# Tuning a minibinder against the SRC-1 SH2 domain

The starting design is an 81-residue helical minibinder that rests its second and third helices, and the loop between them, against the SH2 domain of the tyrosine kinase SRC-1 from Caenorhabditis elegans. Every structure and binding effect described here is computed, not measured.

Target sequence: WYAGKIPRNRAERLVLSSHLPKGTFLIREREADTREFALTIRDTDDQRNGGTVKHYKIKRLDHDQGYFITTRRTFRSLQELVRYYSDVPDGLCCQLTFPA

Starting binder sequence: NEARAALRLARLRRIARRYRRQLKRYLRRLRRERRRATSEEERARLSRLIGRAEILLASFDDDGDEADYEDFMQMFLELVQ

Here is the predicted structure of the unmutated complex.
């Protein structure tokens, strides 16, 4: 599921590939500048236009001590973040189901 | 070109901050409704909406780029329909 540094538009095309389910996802490094990441999620079972992909910024705790989308829930690693949101959406658009 | 891009970004940020204020009001309303709810089914429904609103609010970035602000605004509109 880790795509490295790819453009946002390429991430959208990857998760929208045909025959992939709702909740198909990847994690990428944000293009702009930083060591921040983004979680890109397919929010549809079909190939419909508009509002079908969601992007969530993954922020860092000080001194690389962890990751979070919201301070309510923090993780030591991206792997733990993926495991958690694969079990429960907990505010995301859906559960993570399939690595892109 | 750079000056025009900076003005566009500032405008998008201003609009997105208005949406953030509306989201804060919406979240307060959802929390009030959950406190007054009498069934666990209604509480669970409201808790799911509150979770979505909370994640969206946490995603707002004052130093974001245009895509950050557009994503925020699109997700807000989908949430409140």
């Amino acid at each position: 599921w880790y795509a490295g540094k790819i453009p946002r538009n390429r991430a959208e095309r990857l998760v929208l590939s045909s025959h992939l389910p709702k909740g198909t996802f990847l994690i990428r490094e944000r293009e702009a500048d930083t060591r921040e990441f983004a979680l890109t999620i397919r929010d549809t079972d079909d190939q419909r236009n508009g509002g079908t992909v969601k992007h969530y910024k993954i922020k860092r705790l000080d001194h690389d001590q962890g990751y979070f989308i919201t301070t309510r829930r923090t993780f030591r690693s991206l792997q733990e973040l993926v495991r958690y949101y694969s079990d429960v959406p907990d505010g995301l658009c859906c559960q993570l189901t399939f690595p892109a | 070109n750079e000056a025009r891009a900076a003005l566009r970004l500032a405008r998008l940020r201003r609009i997105a901050r208005r949406y953030r204020r509306q989201l804060k009001r919406y979240l307060r309303r959802l929390r009030r409704e959950r406190r007054r709810a009498t069934s666990e089914e209604e509480r669970a429904r409201l808790s799911r909406l509150i979770g979505r609103a909370e994640i969206l609010l946490a995603s707002f970035d004052d130093d974001g780029d245009e895509a950050d602000y557009e994503d925020f605004m699109q997700m807000f509109l989908e949430l409140v329909q």

On helix 2, the binder's I55 sits in a largely nonpolar patch formed by target Y56, I69, T70, G91 and L92. On helix 3, its M75 lies against target K54 and Y56. Around them, acidic binder residues pair with the target's basic R8, R30, K54, K57 and R72. All mutations are in the binder, and each mutant is made from the current lead, the best design up to that point.

## The helix 2 patch and the start of helix 3

What does I55V+A67D do to the starting design? Predicted binding is improved, and this mutant becomes the current lead. The smaller valine keeps target Y56, T70 and G91 while giving up I69 and L92. D67 lies against target R8 as alanine did, and binder D65 gains a salt bridge to target R30. An acid beside arginine plausibly helps, but neither mutation is tested alone.

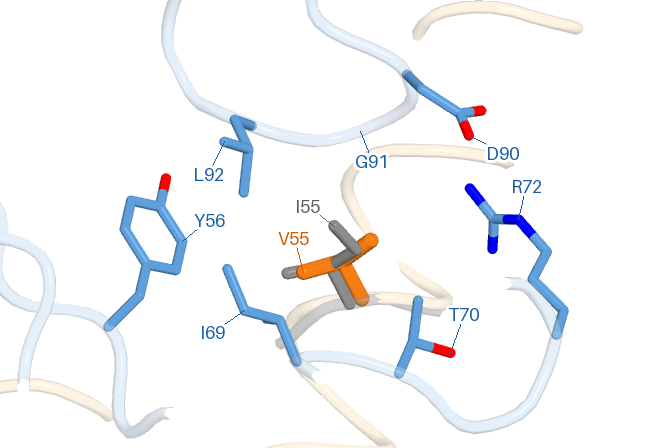
I55V beside target Y56, T70 and G91, with the old side chain gray, the new one orange and target residues blue. Dashes in these pictures mark polar contacts in a single prediction; only those that persist from model to model count as bonds in the text.

How does D67W+E78R fare? Computed binding goes down. Position 67 leaves target R8 for target G50 and G51, and position 78 loses its salt bridge to target K54. The binder shifts, and helix 2 loses contacts with target G91 and R72. Removing acids from this basic surface is a likely cause.

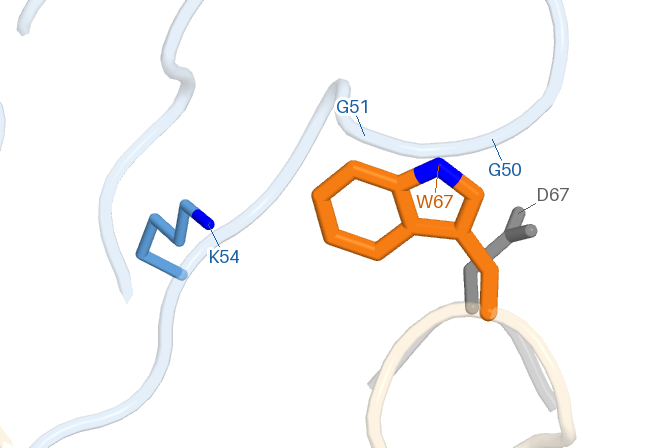
D67W near target G50, G51 and K54, with the earlier binder laid onto the new pose.

What about A37T+D67G? Predicted binding is reduced. Loop position 37 has no lasting target contact either way, while G67 only grazes target R8, and nearby salt bridges rearrange. Glycine is the likelier culprit, since it removes a side chain and tends to loosen helices.

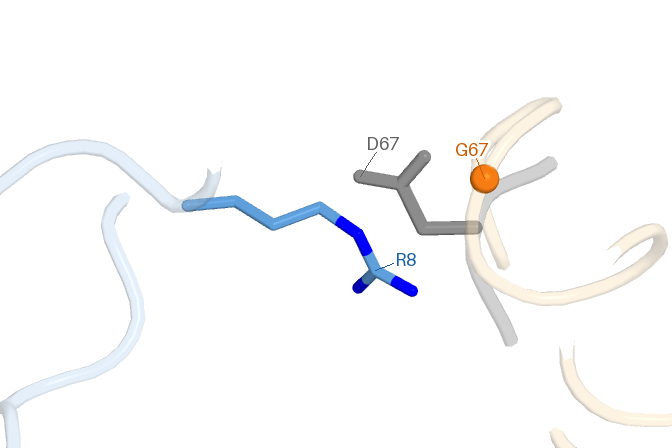
D67G beside target R8.

What follows from V55N+S59W+M75W? Computed binding falls steeply, and the binder can no longer be placed reliably. A polar amide replaces valine in the nonpolar patch, while bulky rings replace a serine skimming target K59 and the methionine against target K54 and Y56. Any of these could be responsible.

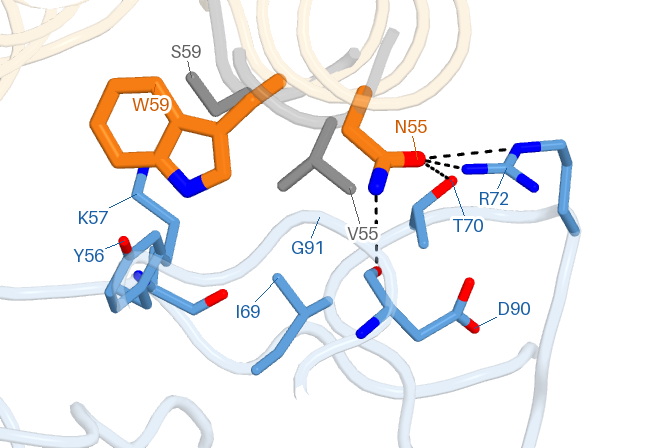
V55N and S59W with target Y56, K57, T70 and G91.

Does R52K make a difference? Predicted binding is essentially unchanged, and the mutation is not kept. Lysine rests on target G91 just as arginine did, so this helix 2 contact seems not to need arginine's particular tip.

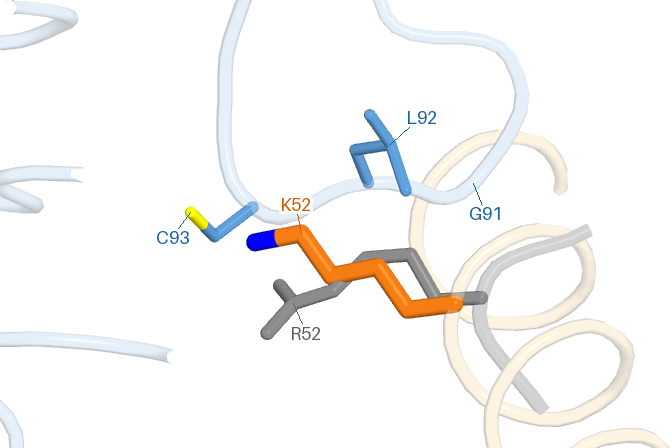
R52K beside target G91, L92 and C93.

How does V55P behave? It is predicted to destabilize the complex severely. Valine's packing against target Y56, T70 and G91 gives way to an uncertain placement. Proline lacks the backbone hydrogen a helix needs and probably distorts helix 2.

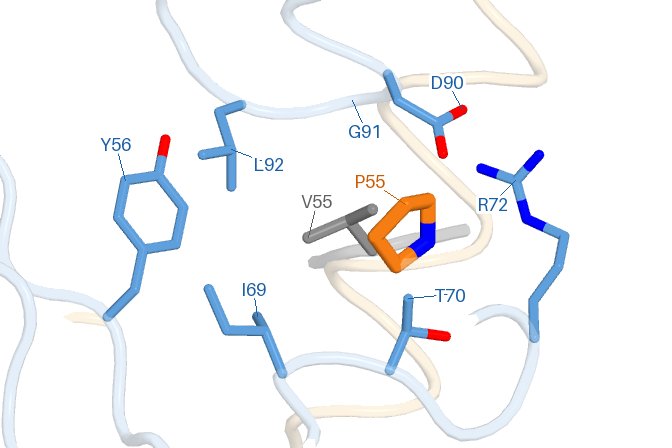
V55P with target Y56, I69, T70 and G91.

## Helix 3 along the target's R8, K54 and Y56

What is the effect of R52N+F60D+D71Q? Computed binding holds about level, so the current lead stays. N52 hydrogen-bonds to the backbone of target G91, and loop position 60 loses a faint contact with target K59. Q71 trades the salt bridge with target R8 for hydrogen bonds to R8 and the target's H55 backbone, while binder D68 switches from target K57 to R8. These new polar links may offset the lost ones.

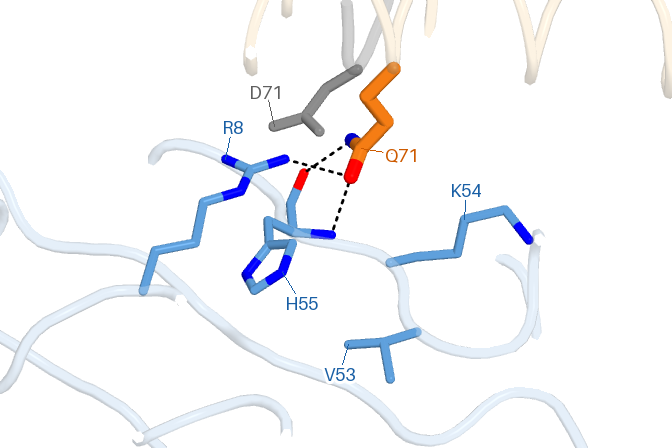
D71Q with target R8, K54 and H55.

What happens with M75A? Predicted binding is greatly reduced. Alanine is too short to reach target K54 and Y56, which suggests that methionine's packing on the lysine stem and the aromatic ring is a mainstay of the interface.

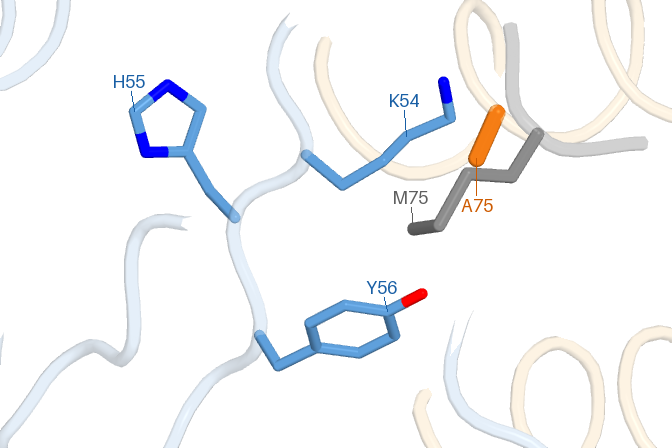
M75A with target K54, H55 and Y56.

And with D71V? Computed binding drops sharply. Aspartate paired with target R8 and leaned on target H55, whereas valine holds neither and the binder adopts a different pose. A branched, nonpolar side chain has no way to answer arginine's charge.

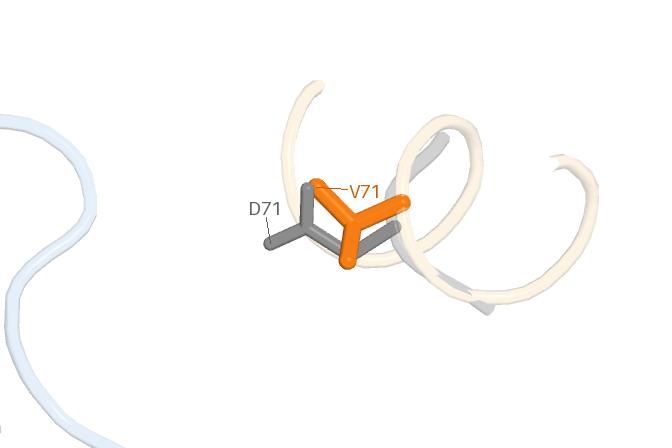
D71V, with the earlier binder laid onto the new pose.

How does M75V compare with the current lead? It is predicted to destabilize the complex strongly. Valine still touches target K54 but misses Y56, so being hydrophobic appears insufficient without reach.

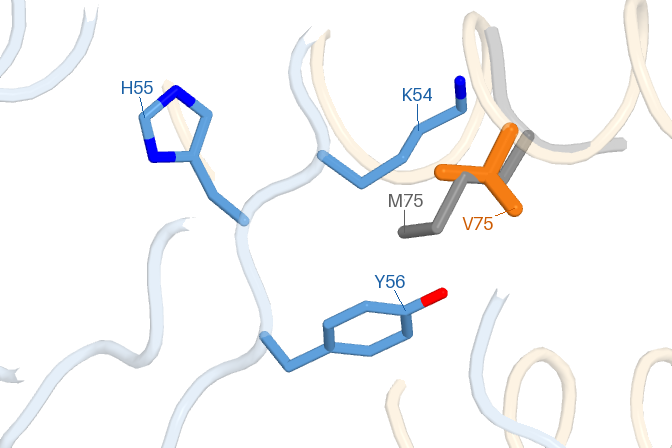
M75V beside target K54, H55 and Y56.

Where does M75L land? Predicted binding is reduced, though less than with alanine or valine. Leucine reaches both target K54 and Y56, so the contacts alone do not explain the loss. Methionine's longer, unbranched chain may simply fit more closely.

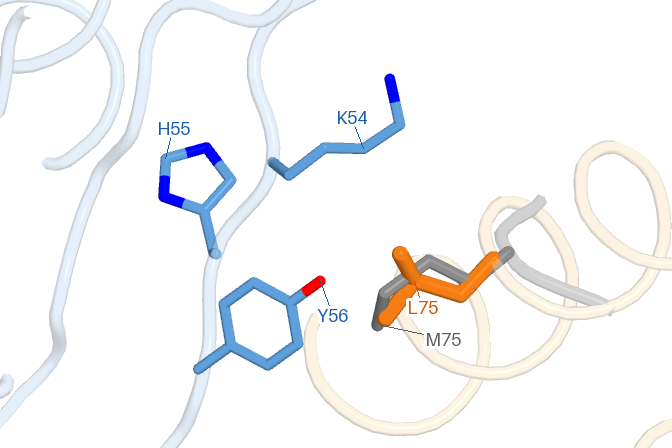
M75L next to target K54, H55 and Y56.

## The acidic loop and its flanking helices

What does G64D do? Computed binding goes up, and G64D joins I55V+A67D in the current lead. Where glycine made no lasting contact, aspartate forms a salt bridge with target K57. Binder A58 and S59 gain backbone hydrogen bonds to target K59 and K57 respectively, and binder D61 pairs with K59. Although binder D65 releases target R30 and binder D68 releases K57, the loop seems to settle better along this basic strand.

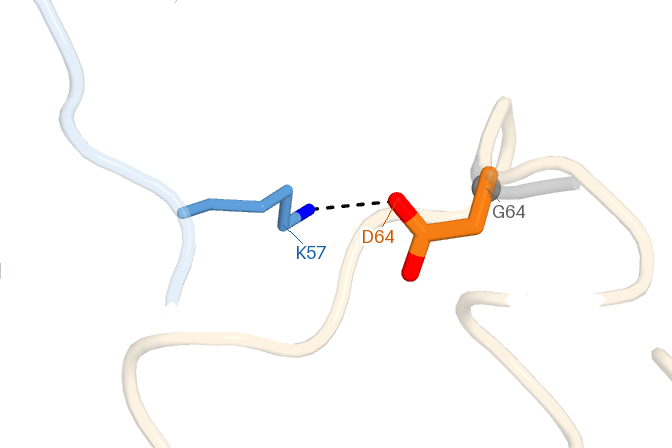
G64D beside target K57.

What comes of V55D+D65I? Predicted binding is much reduced, with no dependable pose. V55 lay against target Y56 and G91, while D65 only brushed target R30. Forcing a charge into the nonpolar patch is therefore the more probable cause.

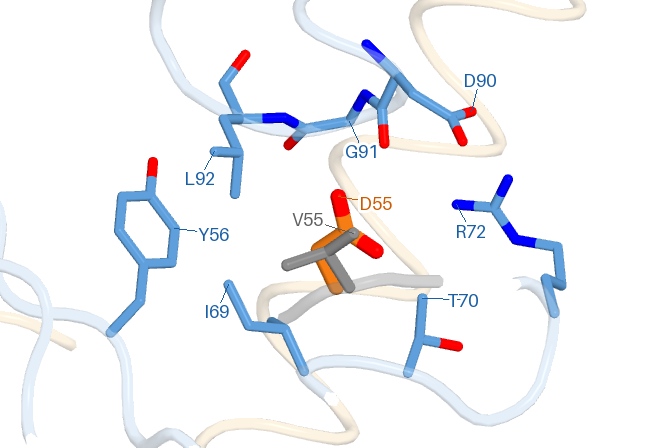
V55D laid onto the earlier design's pose, with target Y56, I69, G91 and L92.

How does D61H+D71L+E78D turn out? Computed binding goes far down. H61 touches target K59 but lacks the salt bridges to it and to target K57, and L71 rests on target H55 without pairing with R8. D78 keeps the bridge to target K54, while binder R52 leaves target G91 and comes near the like-charged K54. Given the result for D71V, leucine is a reasonable suspect, though its effect is not isolated.

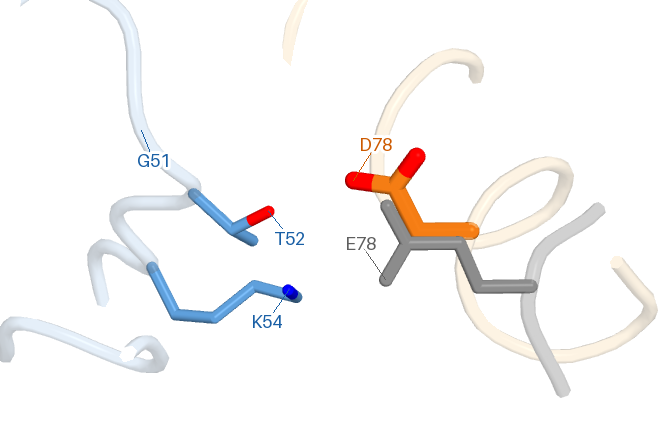
E78D with target G51, T52 and K54.

Does D71N alter the picture? Predicted binding is reduced. Asparagine hydrogen-bonds to the backbone of target H55 but loses the link to target R8, around which binder D67 and D68 rearrange. A direct polar link from position 71 to R8 seems to matter: the longer glutamine kept one, albeit alongside other mutations.

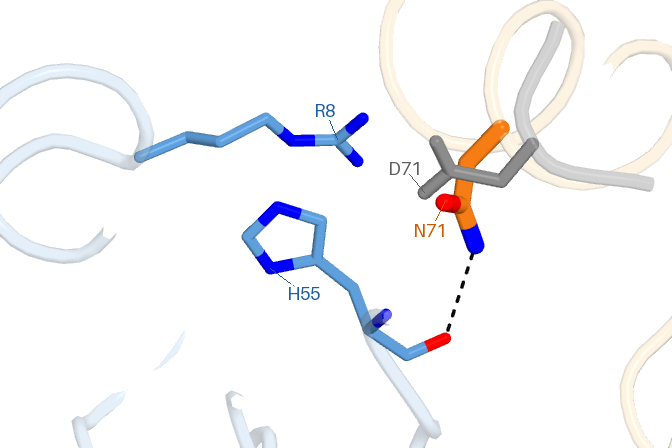
D71N with target R8 and H55.

What about D61Q? Computed binding scarcely moves, and the current lead keeps aspartate. A hydrogen bond to target K57 replaces the salt bridges to target K57 and K59. The charge may be dispensable here because binder D64 already pairs with K57.

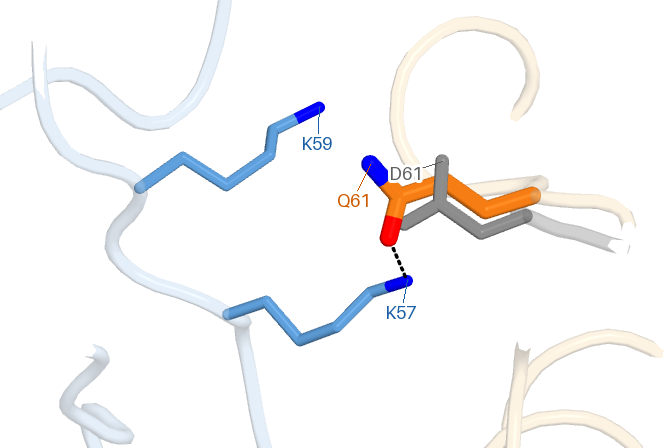
D61Q beside target K57 and K59.

What does V55A+E78K bring? The pair is predicted to destabilize the complex greatly, leaving the binder's position unresolved. Alanine offers less surface to target Y56 and G91, and lysine puts a positive charge where glutamate paired with target K54. Either could account for the loss.

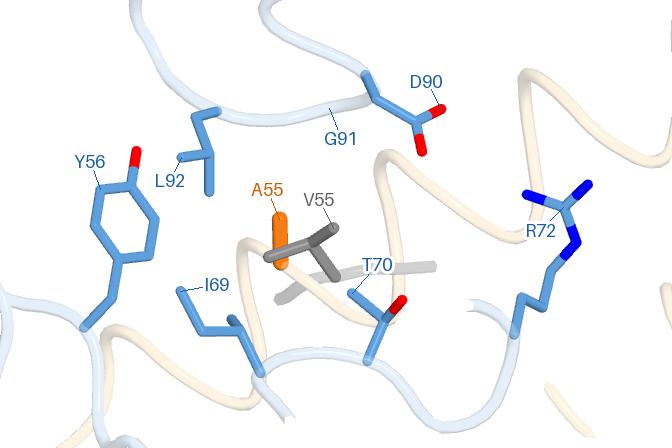
V55A with target Y56, T70, G91 and L92.

How does G51A+R52K+Q74G perform? Predicted binding is improved, and all three mutations enter the current lead. Binder A51 adds a light touch on target D90 to those on target R72 and G91, K52 stays against G91, and position 74 has no lasting contact before or after. The contacts explain little. R52K alone was neutral earlier, and alanine may steady helix 2, but no single mutation can be credited.

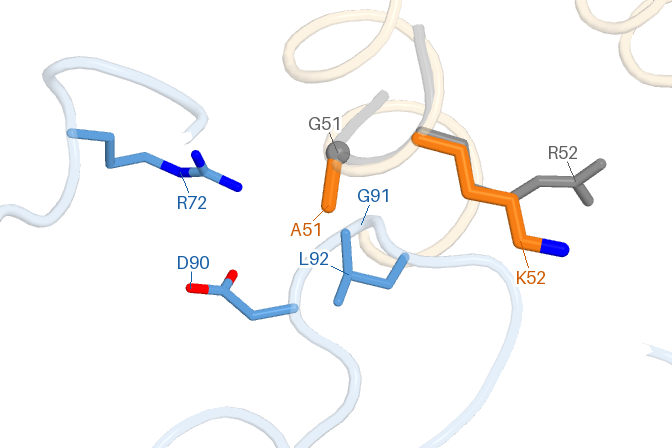
G51A and R52K with target R72, D90, G91 and L92.

## The interface as a whole

The best design overall carries G51A+R52K+I55V+G64D+A67D+Q74G. Its predicted binding is greatly improved over the start, and its interface is modelled with confidence.

Final binder sequence: NEARAALRLARLRRIARRYRRQLKRYLRRLRRERRRATSEEERARLSRLIAKAEVLLASFDDDDDEDDYEDFMGMFLELVQ

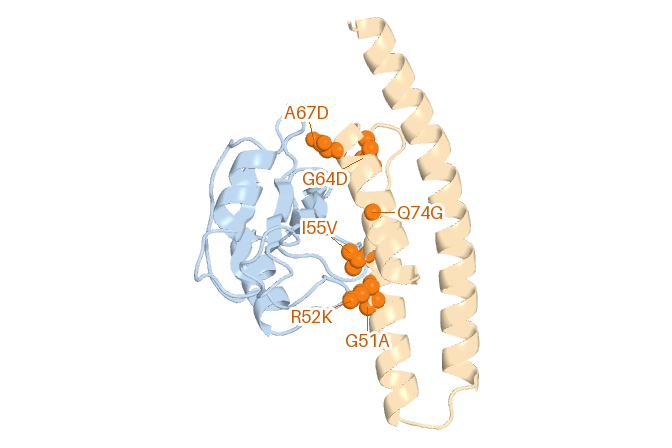
The final complex, with the target pale blue, the binder pale orange and side chains that differ from the start as orange spheres.

The predictions favor a binder anchored at three positions. Position 55 suits a branched hydrophobic residue such as valine, against target Y56 and G91. Position 75 prefers methionine, lying across target K54 and Y56. Position 71 needs a polar group that reaches target R8, with aspartate the best supported.

Around these anchors, the predictions favor acids facing the target's basic residues, most clearly binder D64 opposite target K57. Binder E54, D67, D68 and E78 likewise meet target R72, R8, R30 and K54, while binder positions 52 and 61 accept some other polar residues. The predictions argue against proline at 55, shorter or branched side chains at 75, and nonpolar residues or asparagine at 71. On the weaker evidence of combined mutations, they also disfavor polar or very small residues at 55, glycine or tryptophan at 67, and a positive charge at 78.